Design review of a minibinder against NinB

The target is the NinB protein from Pseudomonadota.

Target sequence: MLMQNPPAILIQKTPSGLMPYGPHSGPMLDELVMGQVLTSKPRKGRTIPRNAAYWAGLTTAIENAEAWPTTRHLHDDLKRLCGYVDVYHNPLTGRDEVRVQSTAFNRMGESEFAAYFRLAQMRFAQQMGFDPWAMRRAA

Starting binder sequence: MSEEERRREKIAMKAYVKILMRVARELKKAKTPEEAREVIERAKREARSPELELYQPELEEQLRRLEEQIRRL

Here is the predicted structure of the unmutated complex.
Amino acid sequence: MLMQNPPAILIQKTPSGLMPYGPHSGPMLDELVMGQVLTSKPRKGRTIPRNAAYWAGLTTAIENAEAWPTTRHLHDDLKRLCGYVDVYHNPLTGRDEVRVQSTAFNRMGESEFAAYFRLAQMRFAQQMGFDPWAMRRAA
Amino acid sequence: MSEEERRREKIAMKAYVKILMRVARELKKAKTPEEAREVIERAKREARSPELELYQPELEEQLRRLEEQIRRL
């Protein structure tokens, strides 16, 4: 059974307190039951703008290249291309496995993510011939 | 921006990407500098399409950079 990761409610500390951040978090808060208790962990790894820029470029790439069904598929392929995999022998099947990292990759800090992003961008452009993170948008 | 302008922009972006993807694939298959130059020259002709609109100068710049890389081989 596939696990879906629901979209996160983004919250920003402001002088007025904790407030929803971005275009979707306010509506998501409005859908909660009055009195509902949420837990939160401060984000300590990647900056929100750098992470958002990475995923926006994935969207641009899949919309224009027509090669991947979703941004997740491209993300996994880029992780594989950049070496973010686990390699092991599977004794249940007798085969070697190459599995794209999930938990370990997601714990990556900001400086390592920035390096990954640059590498992924470079290798994508090298392989595909265009750079979705450098494409101009109409004015 | 009107919906018609957005539609034209999406068409232009797709054309831009499709041309560059084809060029990259064809350059990988080129066995001689002459074959590589012909790939670039064909793409330059495609870049004159009015379909590219505001992406035309960007495509021309990318093709110029590729041509310079080929010259260094």

All structures and outcomes here are computed, not measured, with each ranking drawn from a comparison of predicted interfaces.

1. Changing K to M at position 14, in the binder's first helix, gives a candidate that ranks far lower than the starting design, which stays the baseline. K14 forms a salt bridge with target E66, rests against target N64 and hydrogen-bonds to it through the binder backbone. The candidate cannot be placed reliably, but losing the charge that pairs with E66 is a likely cause.

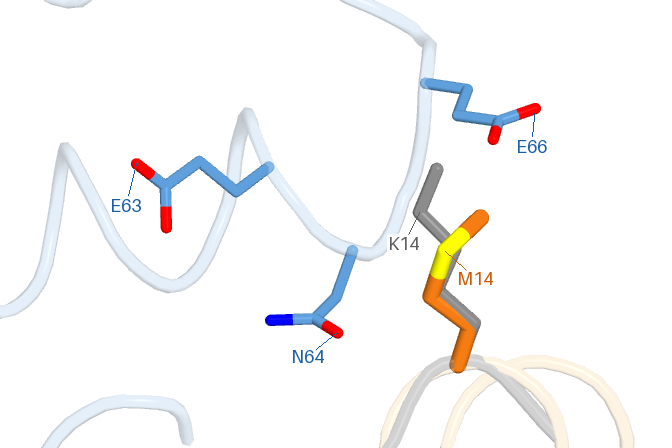
K to M at position 14, overlaid on the baseline pose near target E63, N64 and E66, with the old side chain gray, the new one orange and target residues blue. In every panel, a dashed line is a polar contact in that particular model; the discussion ignores those that don't recur across predictions.

2. With V to S at position 17, also in the first helix, the candidate ranks far lower. V17 nestles against target N64, F130 and M135, a largely nonpolar patch. No dependable pose emerges with serine, which is probably too small and polar to cover that surface.

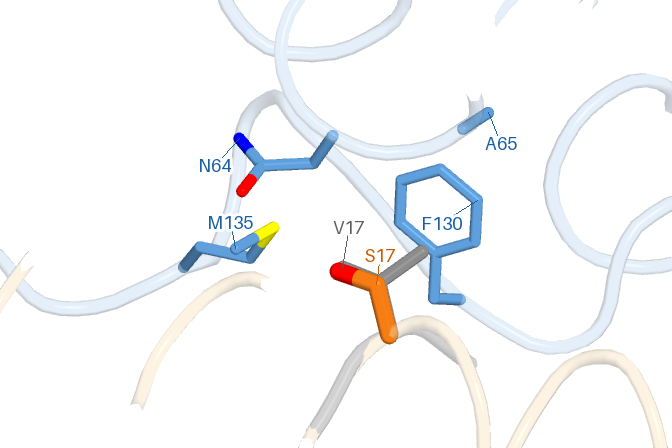
V to S at position 17, overlaid on the baseline pose beside target N64, F130 and M135.

3. The change of L to I at position 20 ranks far lower than the baseline. L20, a turn further along the helix, lies against the ring of target F130. Isoleucine is similarly hydrophobic but branches closer to the backbone, so shape may matter here, although the candidate's placement is too uncertain to confirm it.

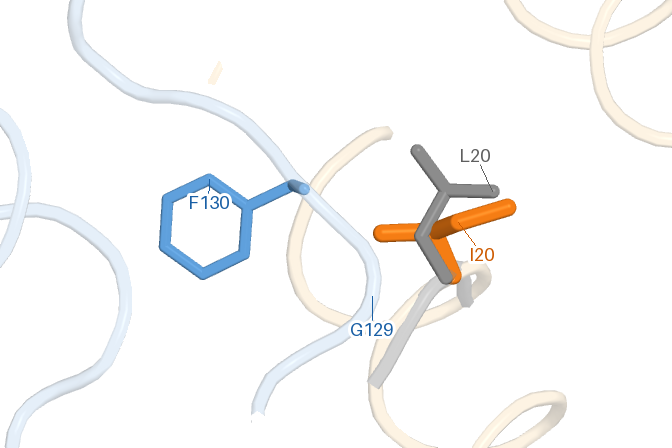
L to I at position 20, with target G129 and F130.

4. Changing A to N at position 24 ranks higher, and this candidate becomes the baseline. Alanine at this first-helix site only grazes target M128 and G129. Asparagine settles against both and hydrogen-bonds to the backbone of target Q127, while binder K28 loses its bond to the Q127 side chain. A short amide seems well suited to the exposed backbone where this target helix ends.

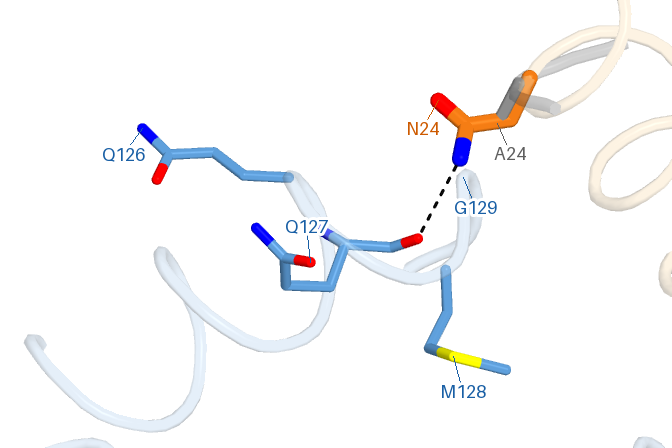
A to N at position 24, with target Q127, M128 and G129.

5. A candidate with N to M at position 24 ranks far lower than the new baseline. Methionine's side chain cannot supply the hydrogen bond that N24 makes to the target Q127 backbone, and its length may be awkward beside target M128 and G129. Both explanations are inferences, as the prediction finds no convincing arrangement.

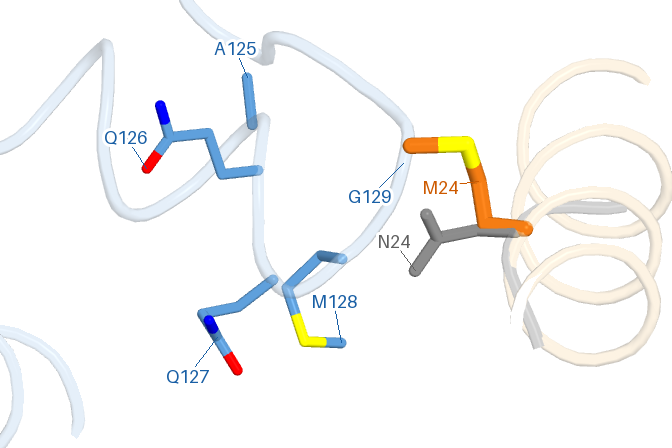
N to M at position 24, overlaid on the baseline pose near target Q127, M128 and G129.

6. Replacing L with F at position 20 ranks far lower. Leucine's contact with target F130 might suggest room for aromatic stacking, but no trustworthy complex results. Taken with the isoleucine candidate, this suggests that the site depends on leucine's shape as well as its hydrophobicity.

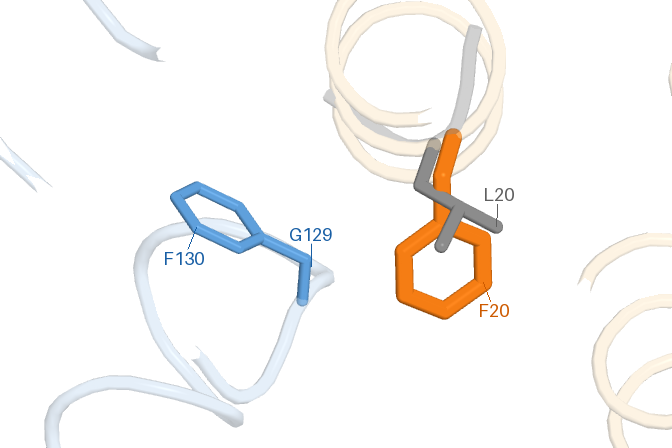
L to F at position 20, overlaid on the baseline pose beside target G129 and F130.

7. The candidate carrying V to T at position 17 ranks far lower. Threonine still meets target N64 and F130 but loses valine's contact with target M135. The binder also shifts, and its M21 comes away from target M128. Threonine is close to valine in shape, so the likely problem is a hydroxyl where the patch favors a methyl group.

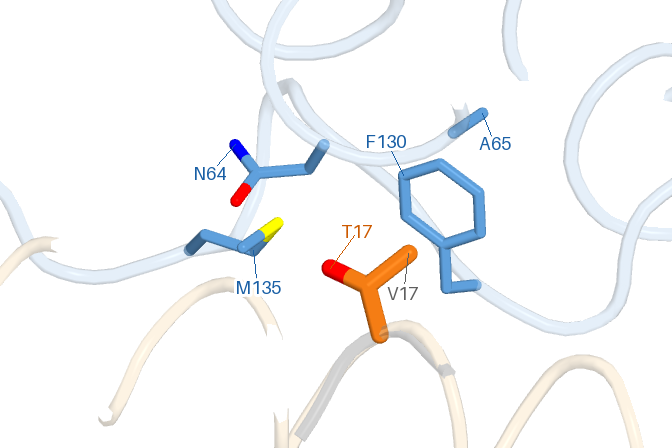
V to T at position 17, with target N64, F130 and M135.

8. With N to V at position 24, the design ranks lower. Valine keeps the contact with target G129 but gives up target M128 and the hydrogen bond to the Q127 backbone. Binder L20 now reaches G129, and binder K28 regains its bond to the Q127 side chain, but these gains apparently do not make up for the amide.

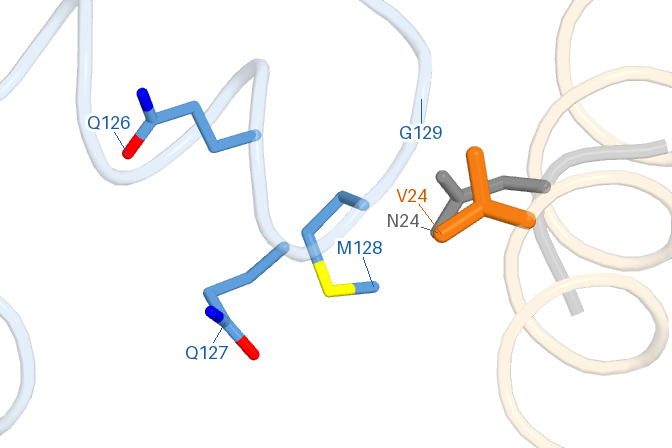
N to V at position 24, with target Q127, M128 and G129.

9. A change of M to Q at position 13 ranks higher and joins N24 in the baseline. Methionine at this first-helix position leans on target N64 and M135. Glutamine preserves that packing and adds hydrogen bonds to N64 and the backbone of target R136. The benefit plausibly comes from keeping a similar reach while offering a polar tip to nearby polar groups.

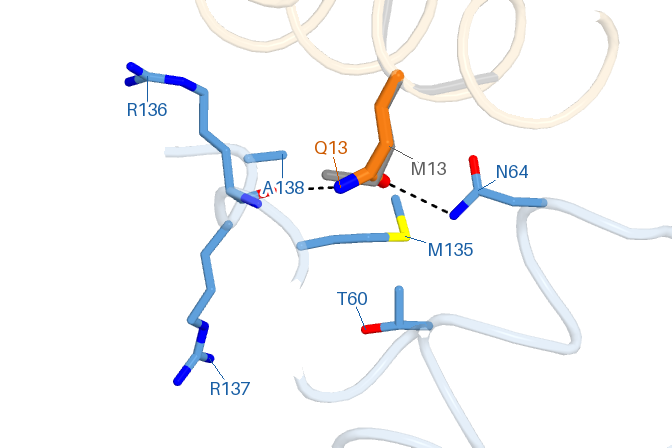
M to Q at position 13, with target N64, M135 and R136.

10. Changing L to F at position 54, in a binder loop, leaves the ranking about level, and the baseline keeps leucine. Either side chain rests against target R136. Neighboring binder Y55 gains a hydrogen bond to the backbone of target A138, but neither this nor the larger ring brings an evident net advantage.

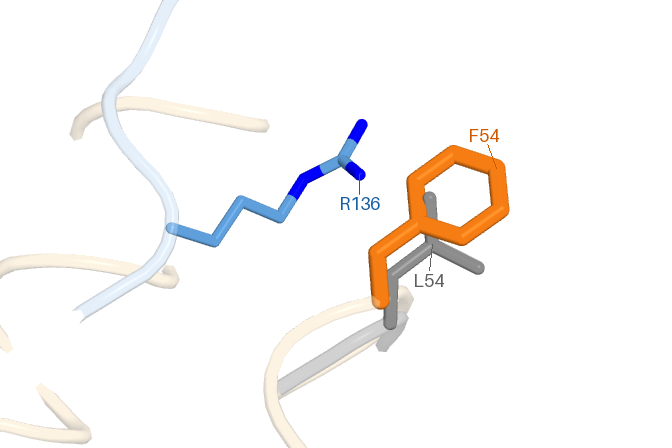
L to F at position 54, with target R136.

11. The candidate with L to A at position 54 ranks higher and becomes the baseline, retaining Q13 and N24. Alanine still touches target R136, and binder Y55 again gains a bond to the target A138 backbone. That bond also appears with phenylalanine, so the contacts alone do not explain the improvement. A smaller side chain may let the loop sit more easily against the target's tail.

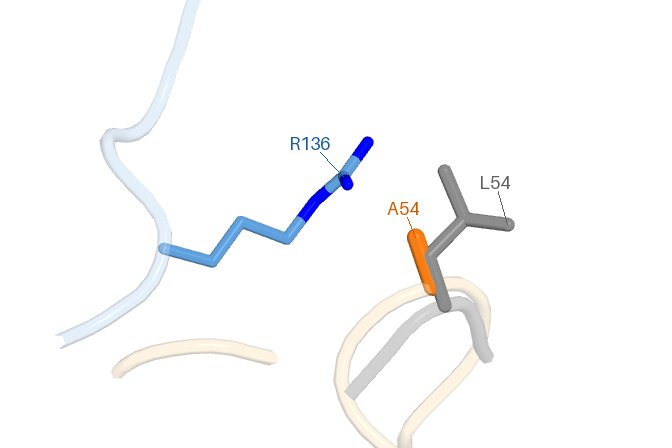
L to A at position 54, with target R136.

12. Going from M to V at position 21 ranks lower. M21 extends from the first helix across target A65, M128 and F130, whereas valine reaches only F130. The site stays nonpolar, but the shorter side chain appears unable to span this hydrophobic cluster.

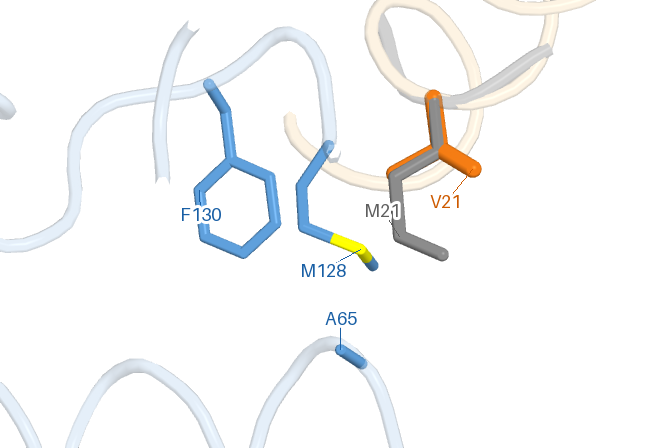
M to V at position 21, with target A65, M128 and F130.

13. After a change of K to Q at position 14, the candidate ranks far lower. Glutamine only brushes target E63 and N64, without the salt bridge to target E66 or the backbone bond to N64. Contacts along the target's tail also rearrange: binder E9 pairs with target R137, for example, while binder Q13 loses its bond to the R136 backbone. Both neutral replacements for K14 fare poorly, which points to a role for its positive charge.

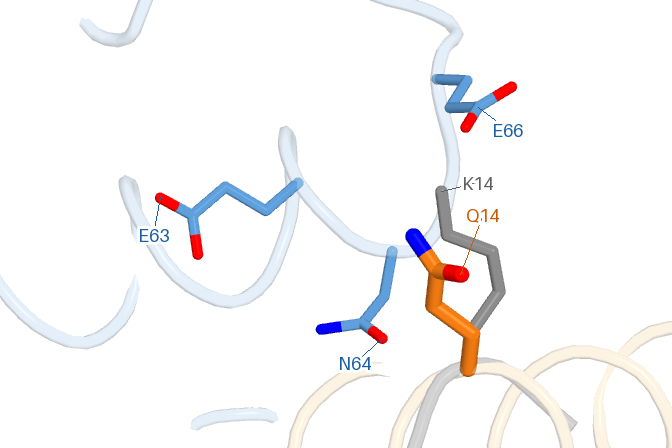
K to Q at position 14, with target E63, N64 and E66.

14. Changing M to E at position 21 ranks far lower. The prediction leaves the binder's position unresolved. In the baseline arrangement, glutamate would bring a charge against target A65, M128 and F130, and shedding water there would probably cost more than valine's incomplete packing does.

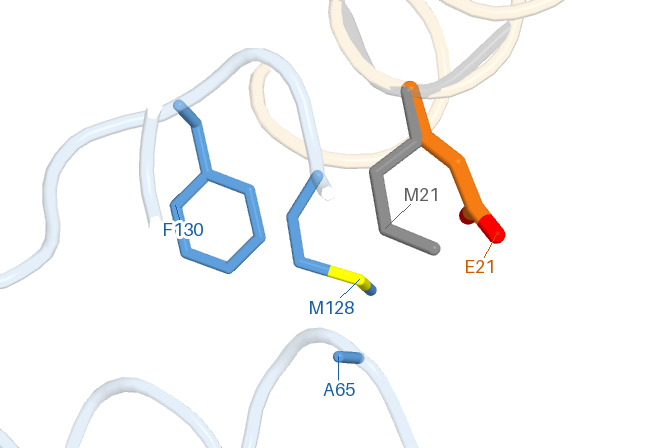
M to E at position 21, overlaid on the baseline pose near target A65, M128 and F130.

15. With V to L at position 17, the candidate ranks far lower. No credible pose is available to show its contacts, but leucine may be too bulky for the space valine fills among target N64, F130 and M135. Alongside the serine and threonine results, this suggests a site sensitive to both size and polarity.

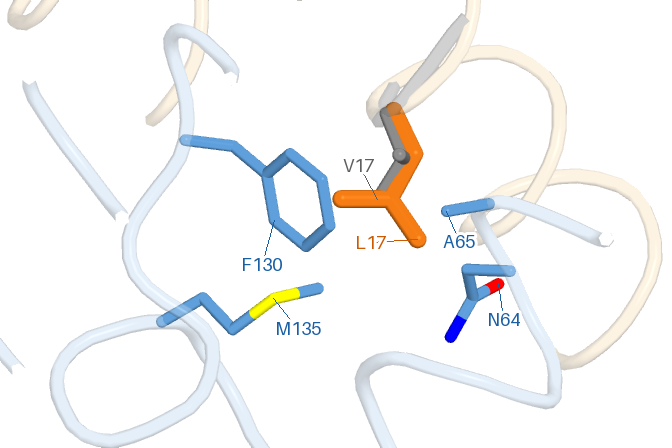
V to L at position 17, overlaid on the baseline pose beside target N64, F130 and M135.

16. The change of Y to R at position 16, in the first helix, ranks far lower. Tyrosine lies against target M135, while arginine finds no lasting partner. Binder M1 also loses target A139, and binder Q13 and A54 lose their contacts with target R136. The ring may help position the target's tail by giving M135 a broad surface to rest on.

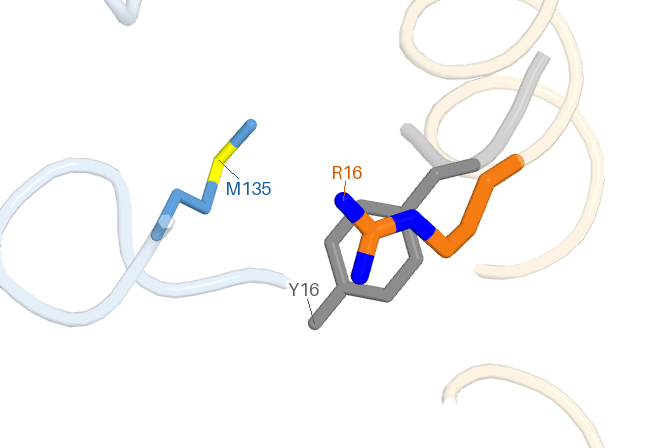
Y to R at position 16, with target M135.

17. A candidate with Y to I at position 16 also ranks far lower. Isoleucine does not maintain contact with target M135, and binder K28, A54 and Y55 lose interactions with target Q127 or R136. New contacts from binder Q62, L66 and Q69 to target D131, G129 and A125, respectively, do not compensate. Hydrophobicity alone seems insufficient without the ring's reach and flat face.

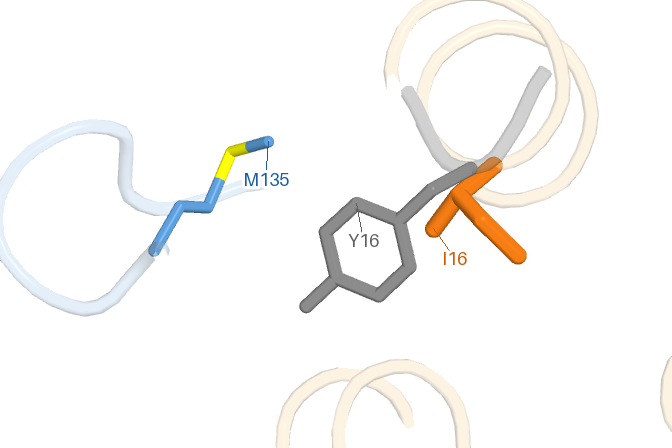
Y to I at position 16, with target M135.

18. Changing Y to Q at position 55, in the third helix, ranks lower. Y55 lies along target R136 and hydrogen-bonds to the backbone of R136 and A138, whereas glutamine makes no persistent contact. Binder M1, Y16 and A54 also lose their packing against the tail, although binder K14, L59 and Q62 gain target contacts. Tyrosine's combination of a ring and a hydroxyl probably suits this stretch better than a flexible amide.

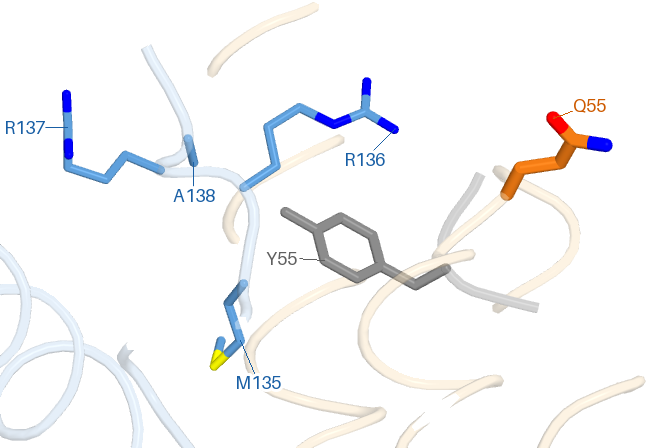
Y to Q at position 55, with target M135, R136, R137 and A138.

The best design is candidate 11, which combines A to N at position 24, M to Q at position 13 and L to A at position 54. It ranks far higher than the starting design, and its interface is predicted with confidence.

Final binder sequence: MSEEERRREKIAQKAYVKILMRVNRELKKAKTPEEAREVIERAKREARSPELEAYQPELEEQLRRLEEQIRRL

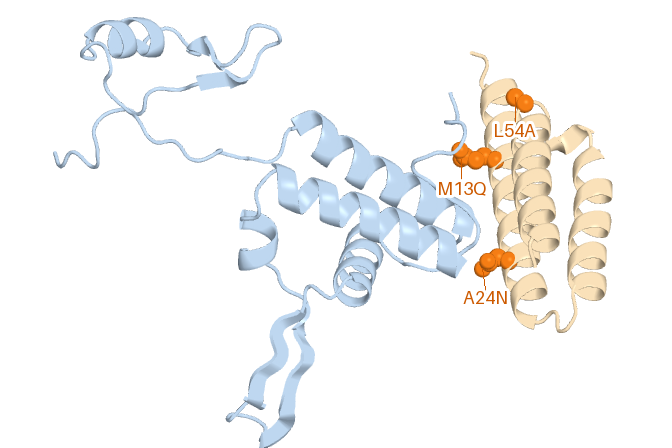
The whole final complex, with the target pale blue, the binder pale orange and side chains that differ from the start as orange spheres.

The predictions favor a binder whose first helix fits closely over target M128, F130 and M135. That calls for an aromatic Y16, a small nonpolar V17, leucine's particular shape at position 20 and a long nonpolar M21. Around this core, they favor a positive K14 facing target E66, an amide at Q13 linking target N64 to the R136 backbone, and a short amide at N24 for the target Q127 backbone. Against the target's tail, the preferred pair is a small A54 and a Y55 that can both pack and hydrogen-bond.

The same predictions argue against neutralizing binder position 14, putting polar or charged groups at 17 or 21, shortening 21, making 24 hydrophobic, or replacing the tyrosines at 16 and 55 with nonaromatic residues. Positions 17 and 20 deserve particular care, since even conservative changes there rank far lower.